The target is the C-terminal-type domain of an Activator of Hsp90 ATPase homologue 1/2-like protein from Pseudomonadota. Its site is a largely nonpolar helix face and the adjoining strand and loops, with charged residues around the rim. The binder is an 85-residue miniprotein. All structures and binding outcomes described here are predicted, and none has been measured.

Target sequence: MSTTTITKTIFLEAPRAVVWTFLTEKEKLARWFHPAEHDLKEGADYTLLDHHGDMSRICWGKVLEMRPYDSLVYTFTVKPLKGAMTTVRWTLEDAAGGTRLTLTHEGIEQAAGEAAFMMLSALDAGWDVHFGKFREAAKIPVAA

Starting binder: SKVEADVTLKNGSKLVLKKSGDLIVTADGETKTYSKDASFKEDFKLFLNNTEFFKSEEAYLILKKAYPKYEAVVDVWYLIFFGQQ

Co-folded model of the target and the binder:
């Protein structure tokens, strides 16, 4: 590997099929990150929206690979990077009745140029916050 | 000397941007002055531990002005992760 990647792993009580919906369905993305215009579809462009502001796009890219319940890969940029693309990879594995979810985020150094270290640090901290939100969202209680 | 902008957060943390470009930061009971010529790396360590500055629009705008070379980093933290909660 010639460039630094961000790698994060969390464990979720939900099965992979449930976790998958939080990565791919437009309304479930909103519960921990940002809403999408459409559910993610392999080979298609995707757009995430600023639902606390003017609903303009703030994250976007192309879905490169979808293997349901196993892996999701998309290119990823954010409004502040002005179209410079990175790559986000999610992998899901069964873990004792729940899911081990792994994020790999690549290409940040090339996208951020001279600000690379600071951008890596910012994205690393930002993903930590949103993984906390993911864990809470994926714990949706079933009413008795 | 002369102040360009300042803010005091609800938790008592403060930012003061001087017209000279110096930034005075009060957080965790400490006050530090960062010269506009100082390494952003040292400044950023402080902000990694004090993300509440990125939950205030006023603080965000001050930090954006204080670090024009790192505008995209400040923007990512405010716009994507912390400020739109």
């Amino acid at each position: 590997m010639s460039t630094t990647t961000i790698t994060k792993t969390i464990f979720l009580e939900a099965p992979r099929a449930v976790v998958w919906t939080f990565l791919t369905e437009k309304e479930k993305l909103a519960r921990w990150f940002h809403p999408a215009e459409h559910d993610l579809k392999e080979g298609a462009d995707y757009t995430l929206l600023d639902h606390h502001g003017d609903m303009s796009r703030i994250c976007w890219g192309k879905v490169l690979e979808m293997r349901p319940y196993d892996s999701l890969v998309y290119t990823f940029t954010v409004k502040p990077l002005k179209g410079a693309m990175t790559t986000v990879r999610w992998t899901l594995e069964d873990a004792a009745g729940g899911t081990r979810l792994t994020l790999t985020h690549e290409g940040i150094e090339q996208a951020a140029g001279e600000a690379a270290f600071m951008m890596l640090s910012a994205l690393d901290a930002g993903w930590d916050v949103h993984f906390g939100k993911f864990r809470e969202a994926a714990k949706i209680p079933v009413a008795a | 000397s002369k102040v360009e902008a300042d803010v005091t957060l609800k938790n008592g943390s403060k930012l003061v941007l001087k017209k000279s470009g110096d930034l005075i930061v009060t957080a965790d009971g400490e006050t530090k002055t960062y010269s506009k010529d100082a390494s952003f790396k040292e400044d950023f360590k402080l902000f990694l531990n004090n993300t509440e500055f990125f939950k205030s629009e006023e603080a965000y705008l001050i930090l954006k002005k204080a670090y024009p070379k790192y505008e995209a980093v400040v923007d990512v933290w405010y716009l994507i992760f912390f400020g739109q909660q």

The starting binder uses two helices. Helix 1 rests against target Met118 and its neighbours, while helix 4 runs from target Pro80 toward Val129. Each mutant is compared with its parent, the best design up to that point, and all edits are in the binder.

The first mutant is Phe40Asp+Asp43Leu+Gln84Glu. In helix 1, Phe40 lies against target Met118 and Asp43 has no steady partner; in the tail, Gln84 hydrogen-bonds to target Asp50 and touches His52. The mutant complex is predicted to be about as tight as the parent's, and the parent stays. All three new side chains only graze the target, but binder Phe47 now meets Met118, which may offset the losses.

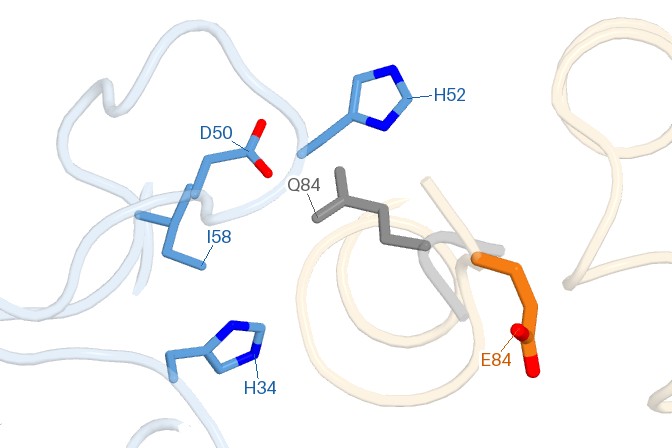
Gln84Glu near target Asp50 and His52, with the old side chain gray, the new one orange and target residues blue. Dashes in these pictures mark polar contacts in a single prediction; the text goes by what most predictions agree on, which may be fewer bonds.

Trp77Met alters a helix 4 residue that lies on target Ala122 and Ala125 and hydrogen-bonds to the Ala122 backbone. Following this edit, the binder is expected to bind far more tightly, and the mutant becomes the parent. Met77 keeps only the nonpolar contact with Ala122, so added contacts cannot explain the gain. A flexible chain may simply fit against this helix more easily than a rigid indole.

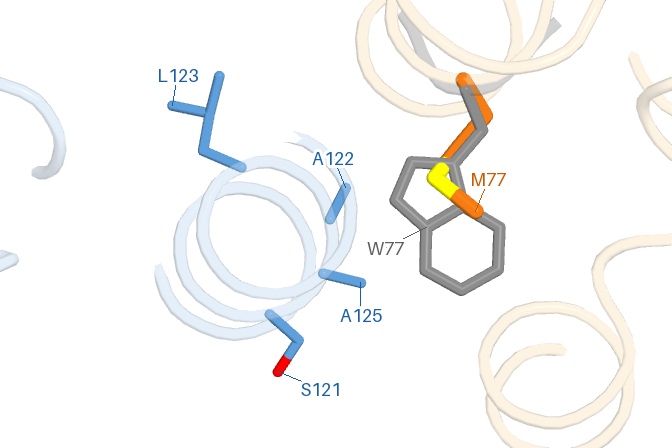
Trp77Met beside target Ala122 and Ala125.

Leu48Trp+Tyr70Phe+Ile80Leu spans both helices and a loop. Leu48 touches target Met118 and Ser121, Tyr70 touches target Ala115 and Met118, and Ile80 sits among target Phe33, Ile58, Cys59 and Val78. The combination makes predicted binding much weaker. Trp48 loses Met118, Phe70 keeps its partners, and Leu80 trades Ile58 and Cys59 for target Phe76. Since the replacements are all hydrophobic, shape is a plausible cause, though no single edit can be blamed.

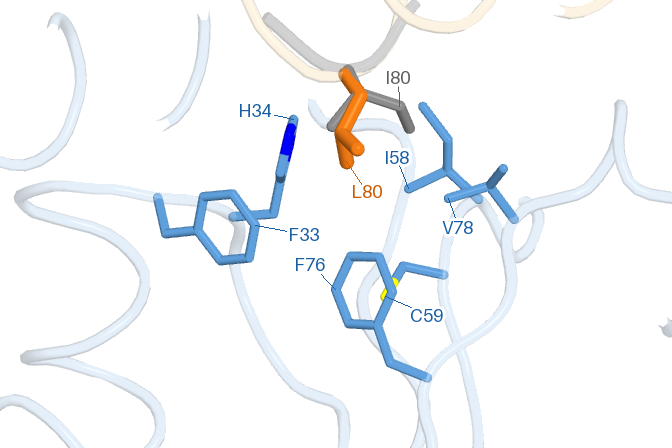
Ile80Leu among target Phe33, Ile58, Cys59, Phe76 and Val78.

Phe81Leu removes a helix 4 ring that contacts target Leu123, Gly126, Trp127 and His130. Carrying it, the binder is predicted to bind worse than the parent. Leu81 reaches only target Ala122 and Gly126. Glycine leaves a shallow hollow in a helix surface, which a broad ring probably covers better than leucine.

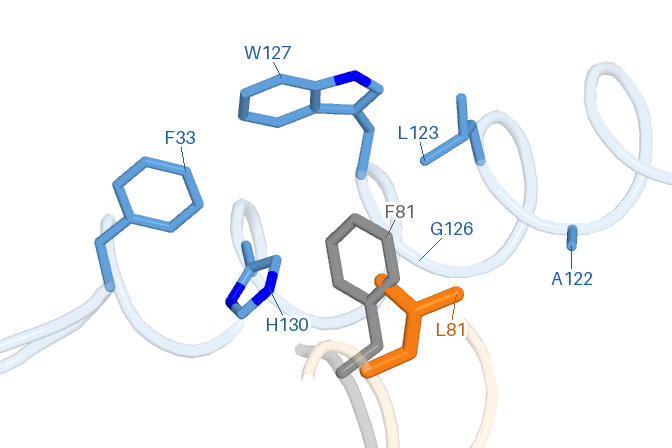
Phe81Leu with target Ala122, Leu123, Gly126, Trp127 and His130.

Lys69Tyr changes a loop residue that only brushes target Ala115. If this edit is made, binding is expected to be far poorer. The mutant cannot be placed on the target with confidence, so its contacts offer no explanation.

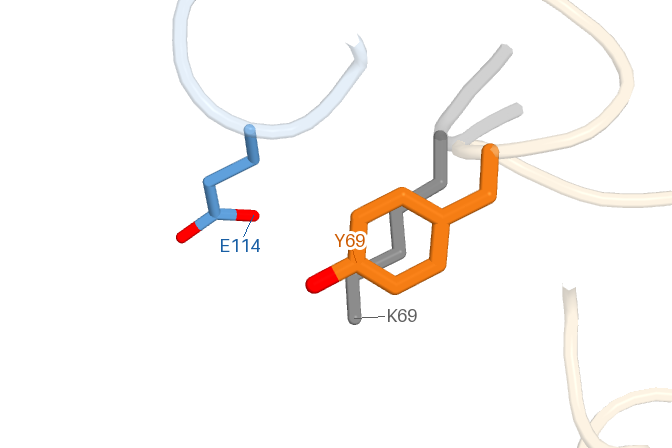
Lys69Tyr near target Glu114, with the mutant laid onto the parent's pose.

Phe81Tyr adds a hydroxyl to the ring lying against target Leu123, Gly126, Trp127 and His130. It appears to have little effect on modelled binding, and phenylalanine is retained. Tyr81 contacts target Val129 instead, while binder Leu79 picks up target Pro80. Taken with the leucine result, this suggests that an aromatic ring matters more here than its exact partners.

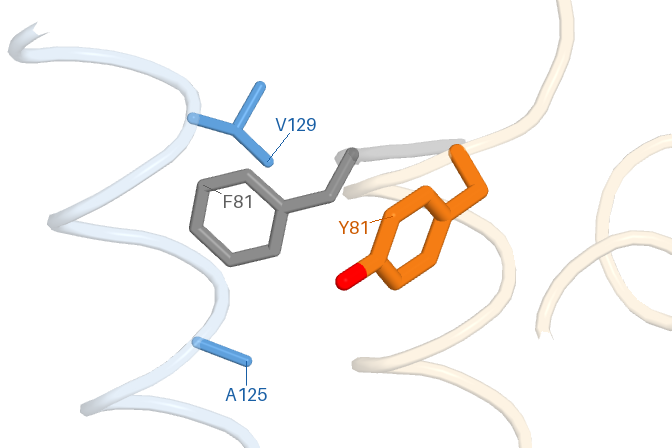
Phe81Tyr beside target Ala125 and Val129, with the parent laid onto the new pose.

Val76Asn puts an amide in helix 4 where valine touches target Pro80 and Met119. The resulting complex is predicted to be far less tight than the parent's. No reliable pose emerges, but a likely cost is stripping water from a polar group between two nonpolar neighbours.

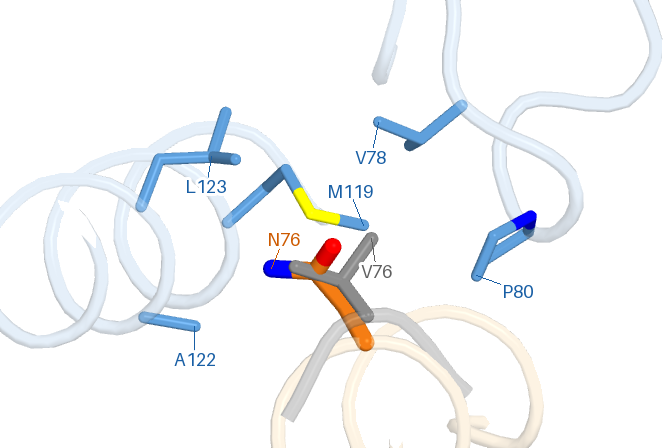
Val76Asn with target Val78, Pro80, Met119 and Leu123.

In Ala72Trp+Ile80Asn+Gln84Met, the original alanine touches target Pro80, the isoleucine occupies the patch around target Phe33, and the glutamine lies on target His52. Following these edits, the binder is expected to hold the target much less tightly. Trp72 spreads over target Pro80, Leu81, Ala112, Ala115 and Met119. Asn80 leaves its patch to hydrogen-bond with the target Ala122 backbone, and Met84 moves to target Val129 and Lys133. Binder Val73 loses target Met119. Helix 4 may be seated less well, but the contributions cannot be separated.

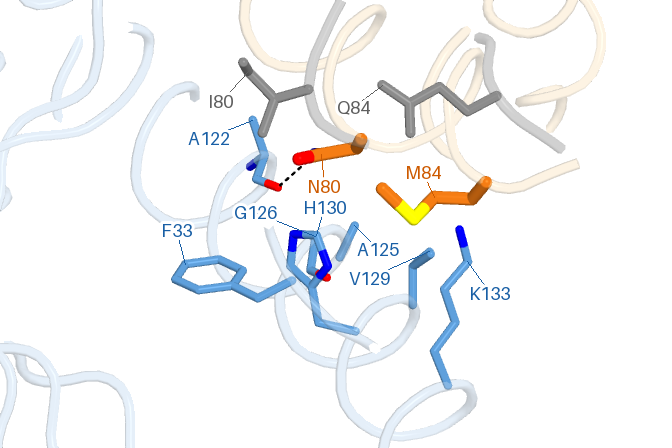
Ile80Asn+Gln84Met near target Ala122, Gly126, Val129 and Lys133, with the parent laid onto the new pose.

Ile80Thr places a smaller, more polar residue at the position touching target Phe33, Ile58, Cys59 and Val78. It makes predicted binding scarcely different and is not kept. Thr80 lies on target Gly126 and Val129, while binder Val76 gains target Ala122 and Leu123 and binder Leu79 gains target Pro80. The Phe33 patch thus seems dispensable when helix 4 can find other nonpolar contacts.

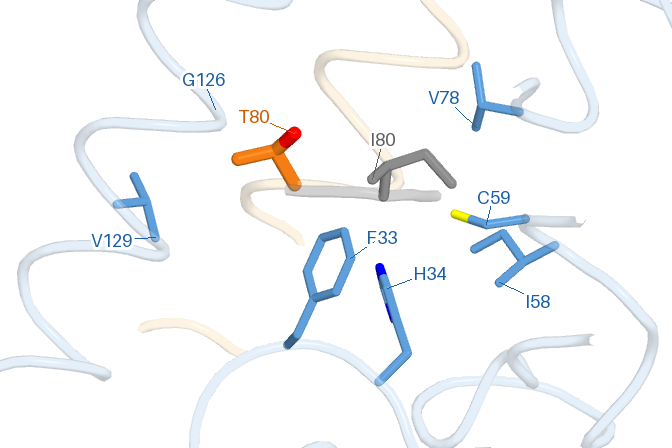
Ile80Thr with target Phe33, Ile58, Val78, Gly126 and Val129.

Phe82Lys introduces a charge at the end of helix 4, where the ring rests on target Gly126 and Val129. Carrying it, the binder is predicted to bind better, and this mutant becomes the parent. Lys82 forms a salt bridge with target Asp50 and lies against His52, while binder Leu79 meets target Pro80. The gain plausibly comes from pairing a long cationic side chain with an acid on the rim.

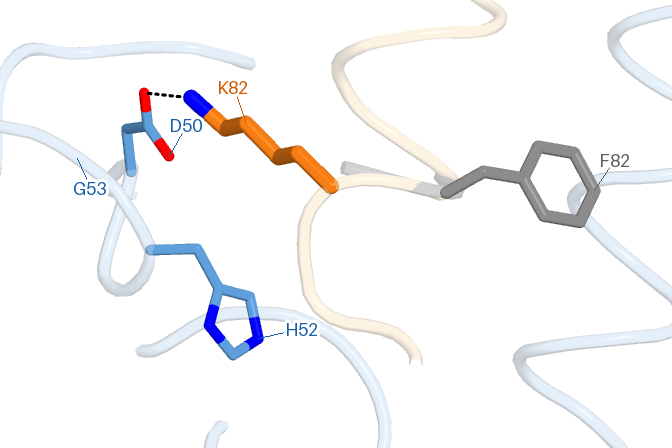
Phe82Lys beside target Asp50, His52 and Gly53, with the earlier binder laid onto the new pose.

Phe44Ala trims a helix 1 ring that touches target Met118. If it is made, binding is expected to be comparable, and the parent is unchanged. Ala44 still reaches Met118, and binder Phe40 and Phe47 take up target Phe117 and Met118 respectively. These neighbours probably make up for the missing ring.

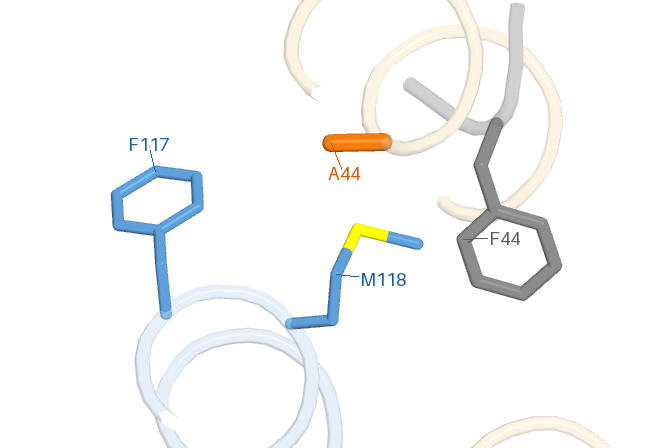
Phe44Ala next to target Phe117 and Met118.

Leu48Arg replaces a helix 1 residue that, in this parent, only skims target Met118, Ser121 and Ala122. It appears to leave computed binding about the same, so the parent stands. Arg48 hydrogen-bonds to target Ser121 and rests on Ala125, perhaps just repaying the cost of restraining and partly dehydrating an arginine.

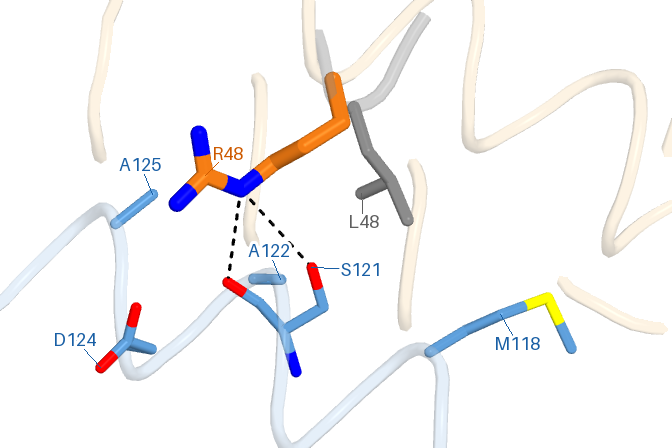
Leu48Arg near target Ser121, Asp124 and Ala125.

Phe40Asp+Phe44Ala+Leu48Arg brings three helix 1 edits together. In the parent, Phe40 has no steady contact, Phe44 touches target Met118, and Leu48 sits loosely by target Ser121. This complex is predicted to be tighter than the parent's, and all three edits are carried forward. Arg48 now forms a salt bridge with target Asp124, hydrogen-bonds to both the side chain and backbone of Ser121, and touches Ala125. Binder Asp40, Lys41 and Ala44 meet target Phe117, while Asp40, Asp43 and Phe47 meet target Met118. Smaller side chains may let the helix settle where the arginine can reach the acid. No edit earns the credit alone, since two are neutral singly and Phe40Asp is untested by itself.

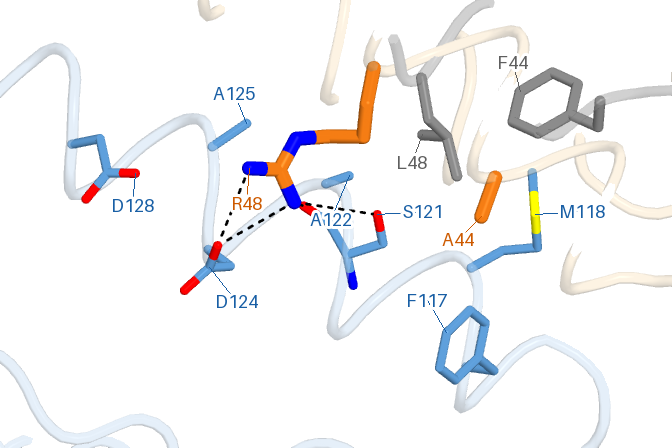
Leu48Arg+Phe44Ala along target Phe117, Met118, Ser121 and Asp124.

Asp75Leu makes a helix 4 residue beside target Pro80 hydrophobic. Following it, the binder is expected to bind far less tightly. Leu75 still touches the proline, but binder Val76 and Leu79 both lose it, while binder Glu71 gains it and Val76 shifts to target Val78. The leucine may displace the helix from a more favorable seat.

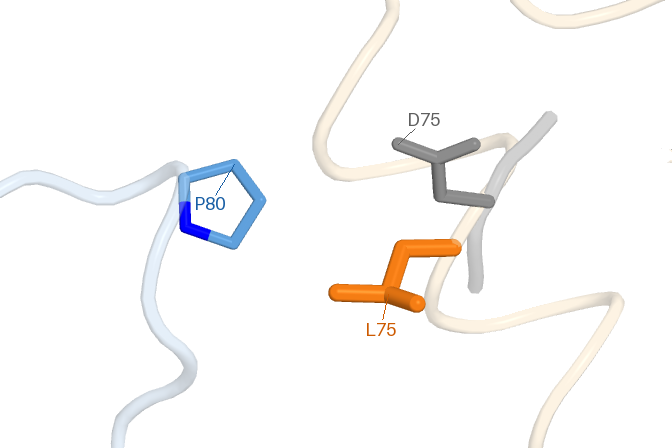
Asp75Leu against target Pro80.

Lys41Glu reverses the charge of a helix 1 residue lying on target Phe117. It makes no appreciable difference to predicted binding, and lysine stays. Glu41 only grazes the ring, suggesting that neither this contact nor the sign of the charge counts for much.

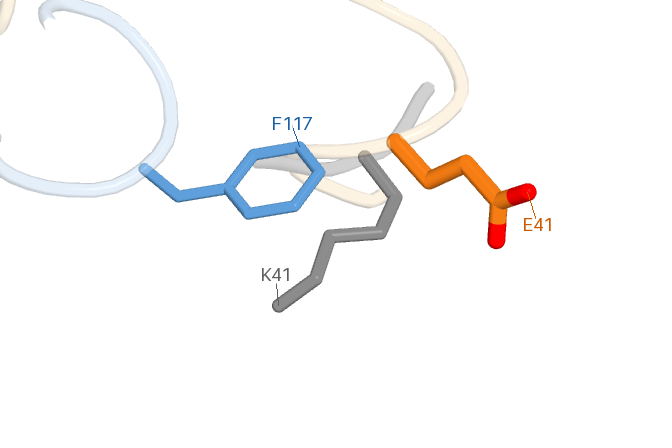
Lys41Glu beside target Phe117.

Asp40Pro changes the adjacent residue, which touches target Phe117 and Met118. Carrying it, the binder is predicted to bind like the parent, which is retained. Pro40 makes only glancing contact with both, and binder Leu79 gains target Ile58. The carboxylate at position 40 therefore seems unnecessary.

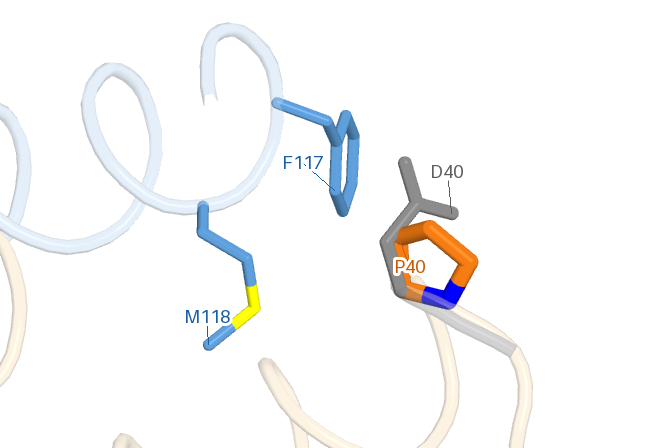
Asp40Pro beside target Phe117 and Met118.

Gly83Glu adds a side chain just past helix 4, where glycine lightly touches target His52 and Lys133. If this edit is made, binding is expected to be much poorer. Glu83 nevertheless hydrogen-bonds to His52, forms a salt bridge with Lys133 and touches target Val129 and His130. Meanwhile, binder Asp40, Lys41 and Asp43 lose their hold on target Phe117 and Met118. Gains at one end of the interface may come at the expense of the other, or the loop may need glycine's flexibility.

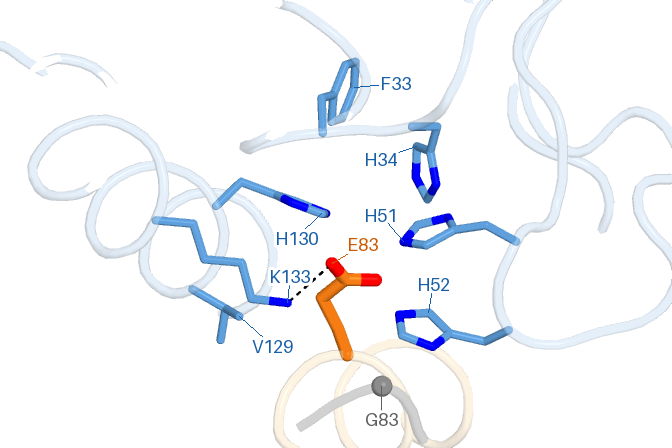
Gly83Glu among target His52, Val129, His130 and Lys133.

The best design overall carries Phe40Asp+Phe44Ala+Leu48Arg+Trp77Met+Phe82Lys. It is predicted to bind far better than the start, with a confidently modelled interface.

Final binder: SKVEADVTLKNGSKLVLKKSGDLIVTADGETKTYSKDASDKEDAKLFRNNTEFFKSEEAYLILKKAYPKYEAVVDVMYLIFKGQQ

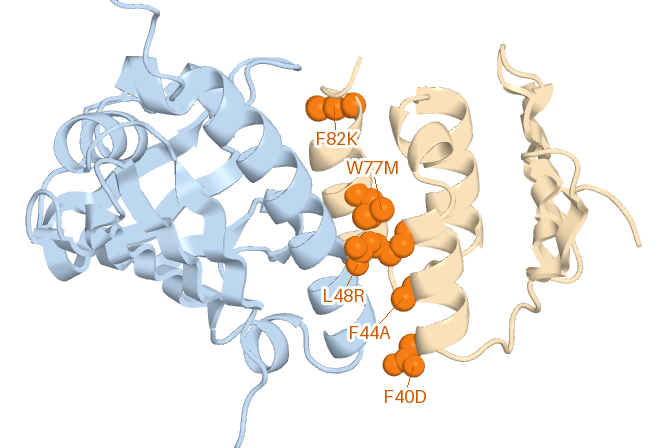
The final complex, with the target pale blue, the binder pale orange and side chains that differ from the start as orange spheres.

Against this target, the predictions favor a nonpolar centre flanked by charge pairs. In binder helix 4, that means valine at 76 against target Pro80 and Met119, methionine rather than tryptophan at 77 against target Ala122, and an aromatic ring at 81. Position 80 accepts isoleucine or threonine. At the rim, they favor binder Lys82 opposite target Asp50, and binder Arg48 opposite target Ser121 and Asp124 when accompanied by smaller residues at 40 and 44. Helix 1 covers target Phe117 and Met118 with some latitude at positions 40 and 41. The predictions disfavor asparagine at binder position 76, leucine at 75 or 81, tyrosine at 69 and glutamate at 83, even where the replacement adds attractive contacts of its own.